Scientist: How does a small helical binder cover exposed hydrophobic side chains when charged ones lie all around them? That is the problem posed by this site on the Nitrosopumilus output domain-containing protein, from an uncultured archaeon.

The target sequence is: MLPDINKVKKALVSLALEESLLEIGGSKLLHDVFRILYEKFQSYLPDCYDHPEYLRGVFSELDSGTADVFLESINEKLEEFAYQKPIGEFLLKISKIKCKVI

The starting design, a 65-residue minibinder, is: NEDEEEREFLRYLIRERERLLRELERMRRRMRRSPSSPEDEELFRMVSSLYRRLKPRLRILRSLQ

Predicted complex (target, then binder):
Amino acid sequence: MLPDINKVKKALVSLALEESLLEIGGSKLLHDVFRILYEKFQSYLPDCYDHPEYLRGVFSELDSGTADVFLESINEKLEEFAYQKPIGEFLLKISKIKCKVI
Amino acid sequence: NEDEEEREFLRYLIRERERLLRELERMRRRMRRSPSSPEDEELFRMVSSLYRRLKPRLRILRSLQ
């Protein structure tokens, strides 16, 4: 069975999010984020690819410095594929979402 | 307690990452047998990138147990 390119993009985004959270706050932070997504949106980390707005709940739970590092890390991990319109649009959307969180 | 919950979460995460790695290996093998369009080449690059990043991350996760 041949993979769907969108499923692969979804996995790339999910892995970038997971890697970033583990690097910033270890398994504790990653687990807290899983809990936020499940409790507020009945969703999981890969769903953020199709629903970048779910990350608003995540950014609002982080202090401003940590949220900046998180966004920066996500951009770095997806940089090689940012030329692809859906990935680039995802990165732009989460940047705007983070900027709106006070 | 919170420590036990974190250890259980880590075990879950390792298991999920091992499953993903096996799926990526399968995808990679299938795609090598049928090289073709520019779209397939792009997909192969993305799958290969995931595979390469996941292996060292999995080693790190296991070391935290």

Colleague: The binder lays two helices across the site, meeting leucines, valine and phenylalanines as well as glutamates. All the structures and effects on binding here come from computation, not measurement.

Scientist: With the starting design as the parent, what does R17W/M46Q do, one swap in each helix?

Colleague: That mutant is predicted to bind far more weakly, and it cannot be placed reliably on the target. In the parent, binder R17 forms a salt bridge with target E18, while binder M46 nestles among target I5, V8, K9, F81 and Q84. Tryptophan removes the charge pairing, and glutamine puts a polar amide in largely greasy surroundings. Either could be responsible.

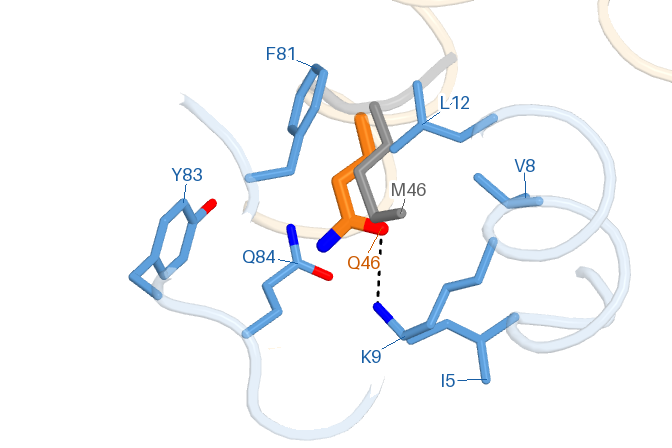
The M46Q swap near target I5, V8, K9, F81 and Q84, with the old side chain in gray, the new one in orange and target residues in blue. Only one of the repeated predictions is pictured each time, with dashes for its possible hydrogen bonds; only those that persist from model to model count as bonds in the text.

Scientist: What about E5A, early in the first helix?

Colleague: Predicted binding is essentially unchanged. Glutamate and alanine both just graze target H31, so the acid seems to contribute little. The parent stays.

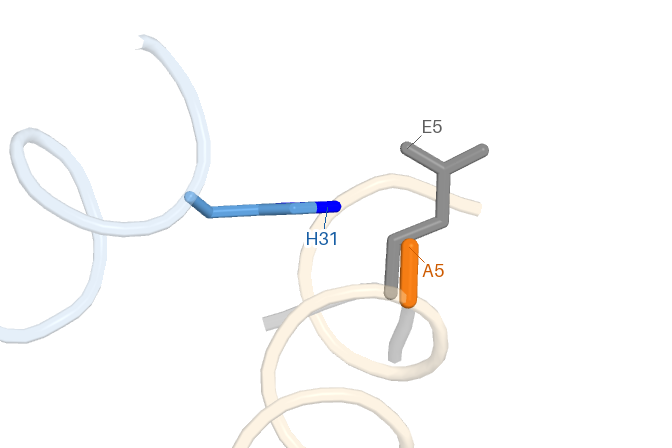
The E5A swap beside target H31.

Scientist: And E5A/R17H?

Colleague: The modelled interface improves, and this becomes the parent. Binder A5 still only brushes target H31, but H17 replaces the salt bridge to target E18 with a hydrogen bond. Binder Y12 and R53 gain contact with target F34 and L15 respectively, while binder M46 loses target I5. Since E5A alone makes no difference, R17H is the likely cause. Perhaps the shorter side chain lets the helices settle differently while still giving E18 a partner.

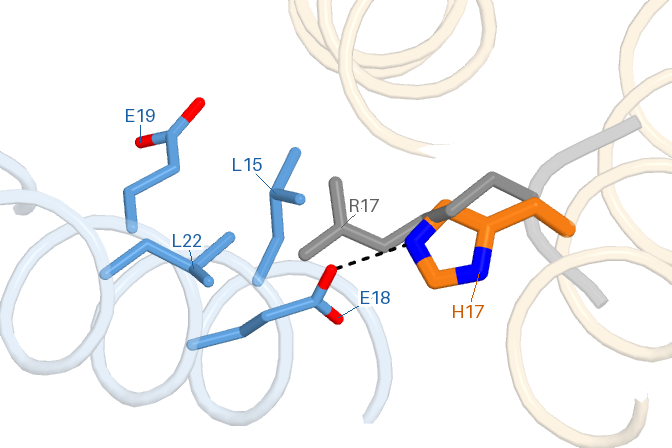
The R17H swap with target L15, E18, E19 and L22.

Scientist: How does F9M fare, in the same helix?

Colleague: It is predicted to weaken binding, so it is not kept. Binder F9 rests against target L30, H31 and F34. Methionine keeps these and reaches S27 too, but binder E6 loses its contact with target H31, including a hydrogen bond. That loss may outweigh the extra reach.

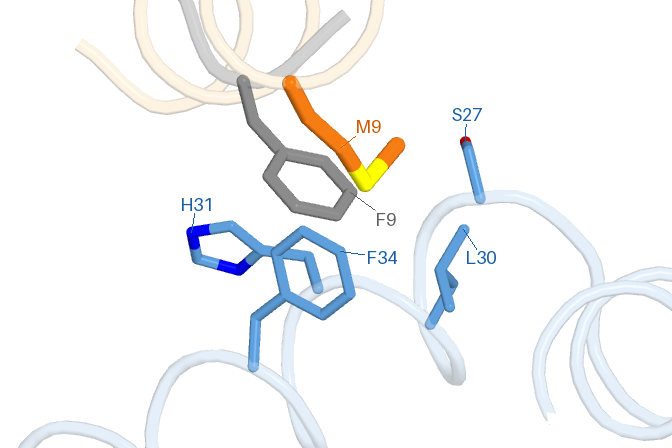
The F9M swap with target S27, L30, H31 and F34.

Scientist: Suppose it comes with a swap late in the second helix, as F9M/R62K?

Colleague: The modelled interface deteriorates sharply, and the parent stands. The binder shifts, so that its M9 leaves target L30 and H31 and lies against F34, Y38 and Y44. Binder Y12 loses target F34, binder L43 loses V8, and binder R45 loses its hydrogen bond to Y83. Neither arginine nor lysine at binder position 62 holds a lasting contact, so the contacts do not explain why this mild swap accompanies such a shift.

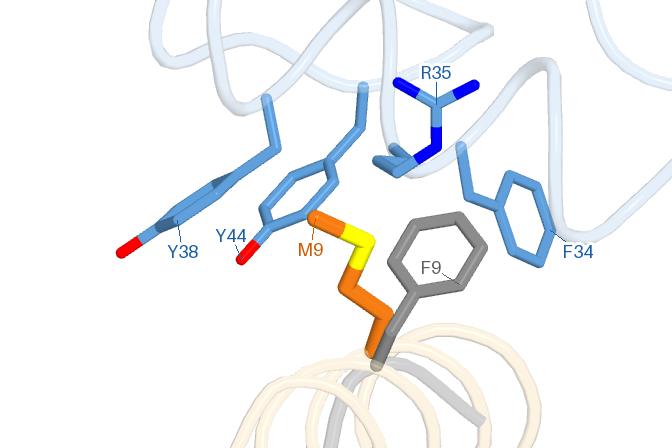
The F9M swap, with the old binder laid onto the new pose, near target F34, R35, Y38 and Y44.

Scientist: What happens with F9M/P56R?

Colleague: This mutant is predicted to bind more tightly and takes over as the parent. Binder M9 keeps the phenylalanine's neighbours, target L30, H31 and F34. Binder L13 gains target E18, and binder R57 gains L15 and E18, although binder E6 loses its hydrogen bond to H31.

Because F9M alone is unfavourable, the gain points to P56R, even though neither residue at 56 engages the target. Proline lacks the backbone NH that a helix uses for hydrogen bonding, so replacing it may make the second helix more regular.

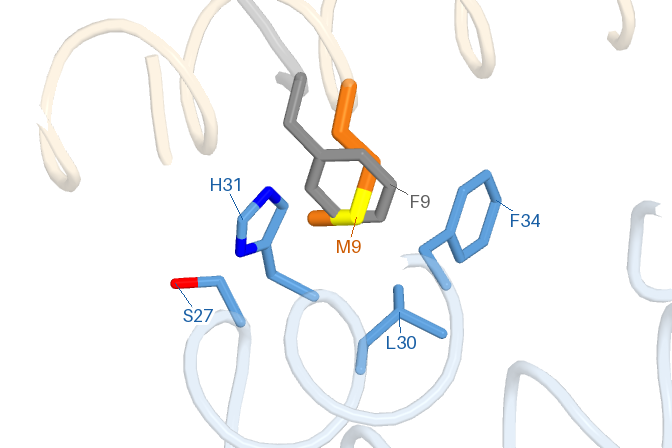
The F9M swap among target S27, L30, H31 and F34.

Scientist: What does E6K/L50I do to that parent?

Colleague: It is predicted to weaken binding greatly, leaving no trustworthy arrangement of the complex, and is dropped. In the parent, binder E6 hydrogen-bonds to target S27 and touches H31, while binder L50 sits against target A11 and L12. Lysine reverses the charge at the first site. Isoleucine branches closer to the backbone and may fit the second poorly. Their effects cannot be separated.

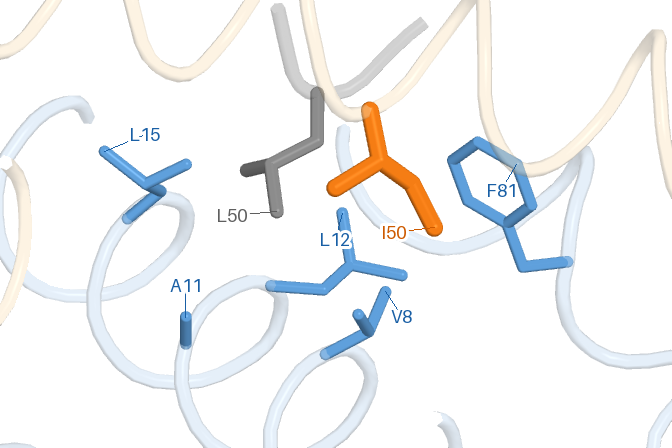
The L50I swap with target V8, A11, L12, L15 and F81.

Scientist: And E42G/R45G, both early in the second helix?

Colleague: The modelled interface deteriorates severely, so the parent is retained. Binder E42 lies against target Y83 and Q84 and hydrogen-bonds to both, whereas binder R45 only skims target F81 and Y83. Neither glycine maintains any contact. Glycine also tends to destabilize helices, so the cost could come from lost bonds, a looser backbone or both.

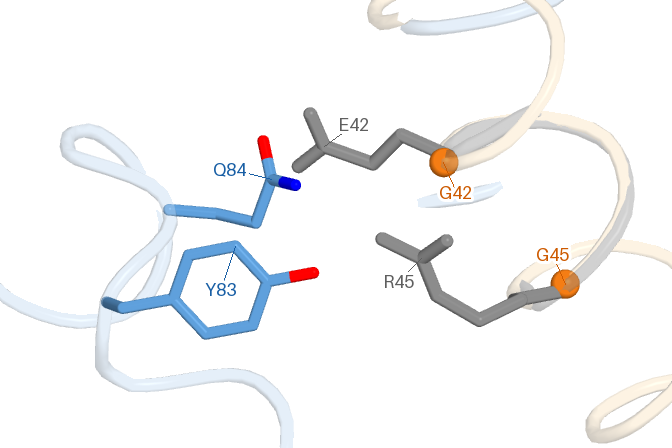
The E42G/R45G swaps near target Y83 and Q84.

Scientist: How about E42K/M46F in that same stretch?

Colleague: This one is predicted to bind much more weakly, with no dependable placement, and is set aside. Lysine cannot accept hydrogen bonds as binder E42 can at target Y83 and Q84. Phenylalanine puts a rigid ring where flexible binder M46 fits among target V8, K9, L12, F81 and Q84. Charge reversal and crowding are both plausible, but neither is isolated.

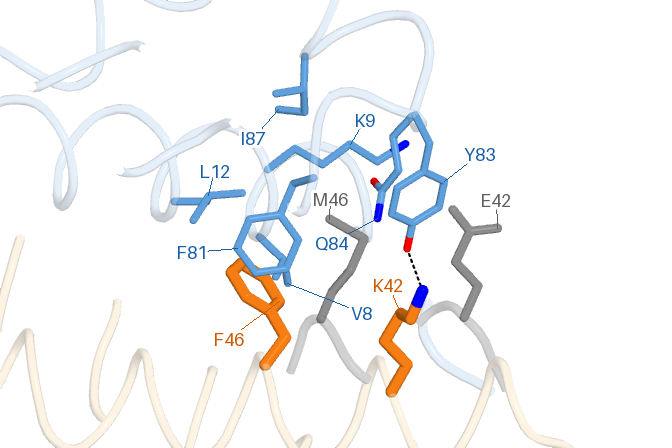
The E42K/M46F swaps with target V8, K9, L12, F81, Y83 and Q84.

Scientist: What about R57Q, farther along the second helix?

Colleague: It is predicted to strengthen binding substantially, giving a new parent. Binder R57 lies along target L15, E18, E19 and L22, but has no salt bridge in the outgoing parent. Glutamine gives up L22, keeps the rest and adds a hydrogen bond to E18. Binder H17 also settles against E18, while binder E42 sits less snugly on target Q84. A compact, neutral amide seems to suit this boundary between leucine and glutamates better than a long cation.

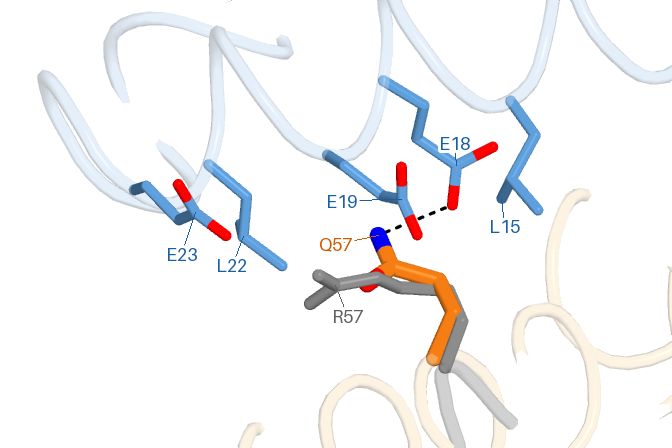
The R57Q swap with target L15, E18, E19, L22 and E23.

Scientist: And M46L on its own?

Colleague: Predicted binding holds level, so methionine stays. Binder L46 keeps target K9, L12 and F81, gains I5 and gives up V8 and Q84. Binder L50 picks up V8, while binder M27 and L43 lose target P3 and binder Y12 loses Y44. Apparently either aliphatic side chain can fill this space.

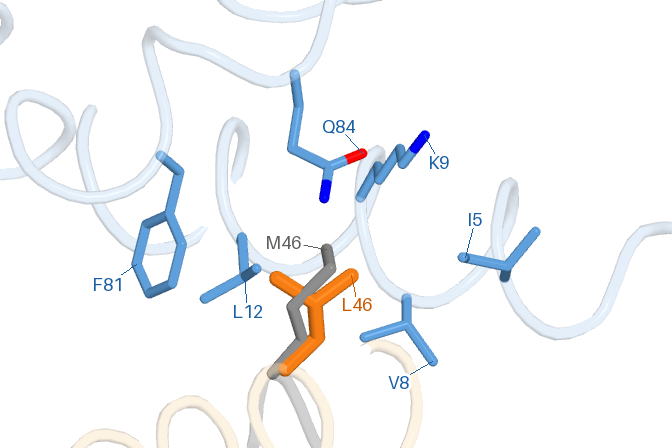
The M46L swap with target I5, V8, K9, L12, F81 and Q84.

Scientist: What does E2P do, at the start of the first helix?

Colleague: The modelled interface neither improves nor deteriorates appreciably, and the swap is not adopted. Neither residue has a persistent contact. Binder E6 gains target K28, and binder L43 loses target P3. Proline is generally easy to accommodate in a helix's first turn, which may explain the tolerance.

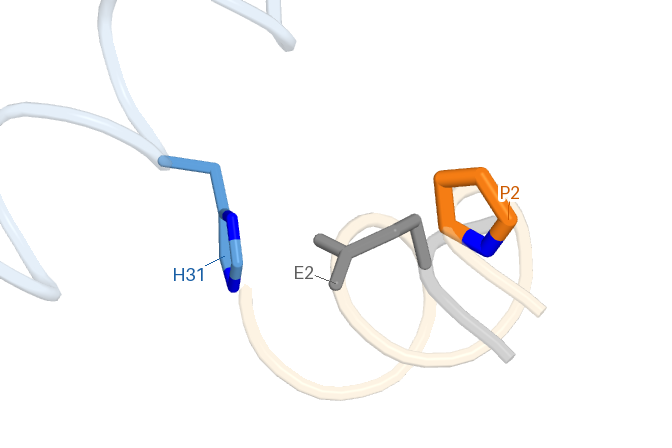
The E2P swap, shown with target H31.

Scientist: How does R53K fare, midway along the second helix?

Colleague: It is predicted to bind about as tightly as the parent, which is kept. Binder R53 makes a salt bridge with target E19 and a hydrogen bond to the backbone of K77. Lysine instead pairs with target E80 and leans on L15, with some reshuffling of neighbouring contacts. With an acid available in either direction, one salt bridge may compensate for the other.

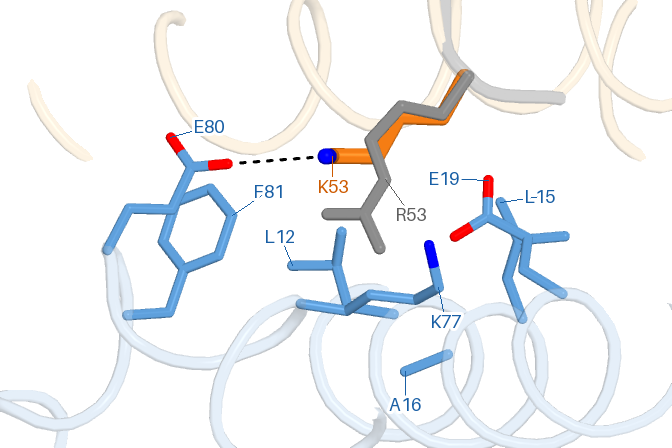
The R53K swap with target L15, E19, K77 and E80.

Scientist: And Y12F/R30Q, both in the first helix?

Colleague: Predicted binding hardly moves, and the parent remains. Binder F12 meets target F34 and Y44 just as tyrosine does. Binder Q30 preserves arginine's hydrogen bond to the backbone of target M1 and also rests against that residue. The hydroxyl and the charge both look dispensable, though they are only removed together.

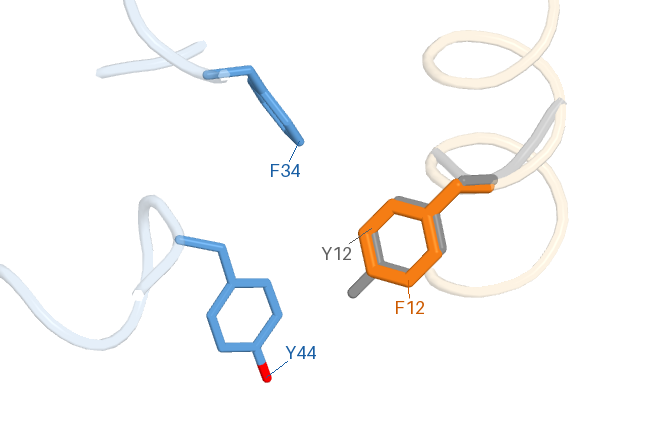
The Y12F swap with target F34 and Y44.

Scientist: What about M9D?

Colleague: The modelled interface comes out comparable, and M9 is retained. Aspartate loses target L30, stays against H31 and F34, and adds a hydrogen bond to H31. Binder Y12 loses target F34 and Y44, binder L43 loses P3, and binder E6 gains K28. The new bond may offset the lost packing, so this position does not seem to demand a hydrophobic residue.

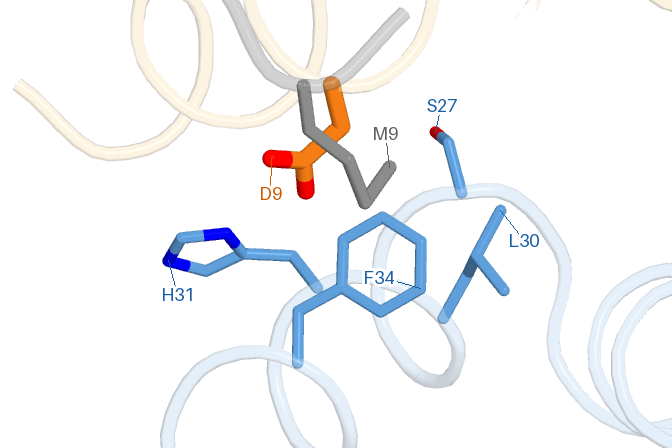
The M9D swap with target S27, L30, H31 and F34.

Scientist: And M31L, late in the first helix?

Colleague: There is no clear change in predicted binding, and the parent stays. Binder M31 touches target P3, whereas leucine has no regular partner, and binder L43 loses P3 as well. That suggests these contacts with the target's N-terminal loop matter little.

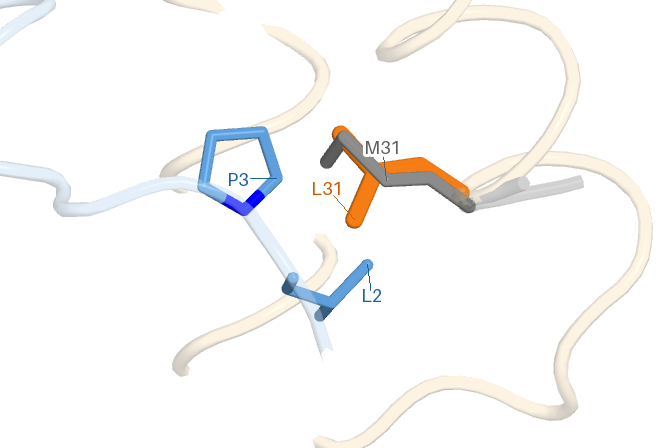
The M31L swap near target L2 and P3.

Scientist: Which design comes out best overall?

Colleague: The one carrying E5A/F9M/R17H/P56R/R57Q. It is predicted to bind far more tightly than the starting design, and its interface is modelled with confidence.

Its sequence is: NEDEAEREMLRYLIREHERLLRELERMRRRMRRSPSSPEDEELFRMVSSLYRRLKRQLRILRSLQ

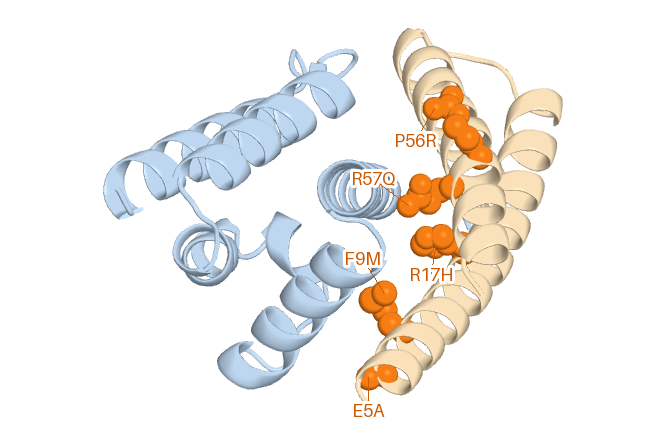
The whole final complex, with the target in pale blue, the binder in pale orange and side chains that differ from the start as orange spheres.

Scientist: So what does this target want from a binder?

Colleague: The predictions favor aliphatic side chains at binder positions 43, 46, 47 and 50, covering target I5, V8, A11, L12, L15 and F81, with methionine or leucine at 46. Beside that patch, they favor hydrogen-bonding partners for target E18, namely histidine at binder 17 and glutamine at 57, and a second helix without proline at 56. Arginine or lysine serves at 53, facing target E19 or E80.

At the edges, the best design uses binder E42 to bond with target Y83 and Q84, binder E6 to bond with S27, and an aromatic ring at 12 against F34 and Y44. Binder positions 2, 5 and 31 tolerate the swaps tried, while the result at 9 depends on the accompanying swaps.

The predictions argue against glycines at 42 and 45 together, and against R17W/M46Q, E6K/L50I, E42K/M46F and F9M/R62K, though those warnings apply to the pairs. They also give no reason to meet every target acid with an arginine: around E18, shorter polar side chains are predicted to do better.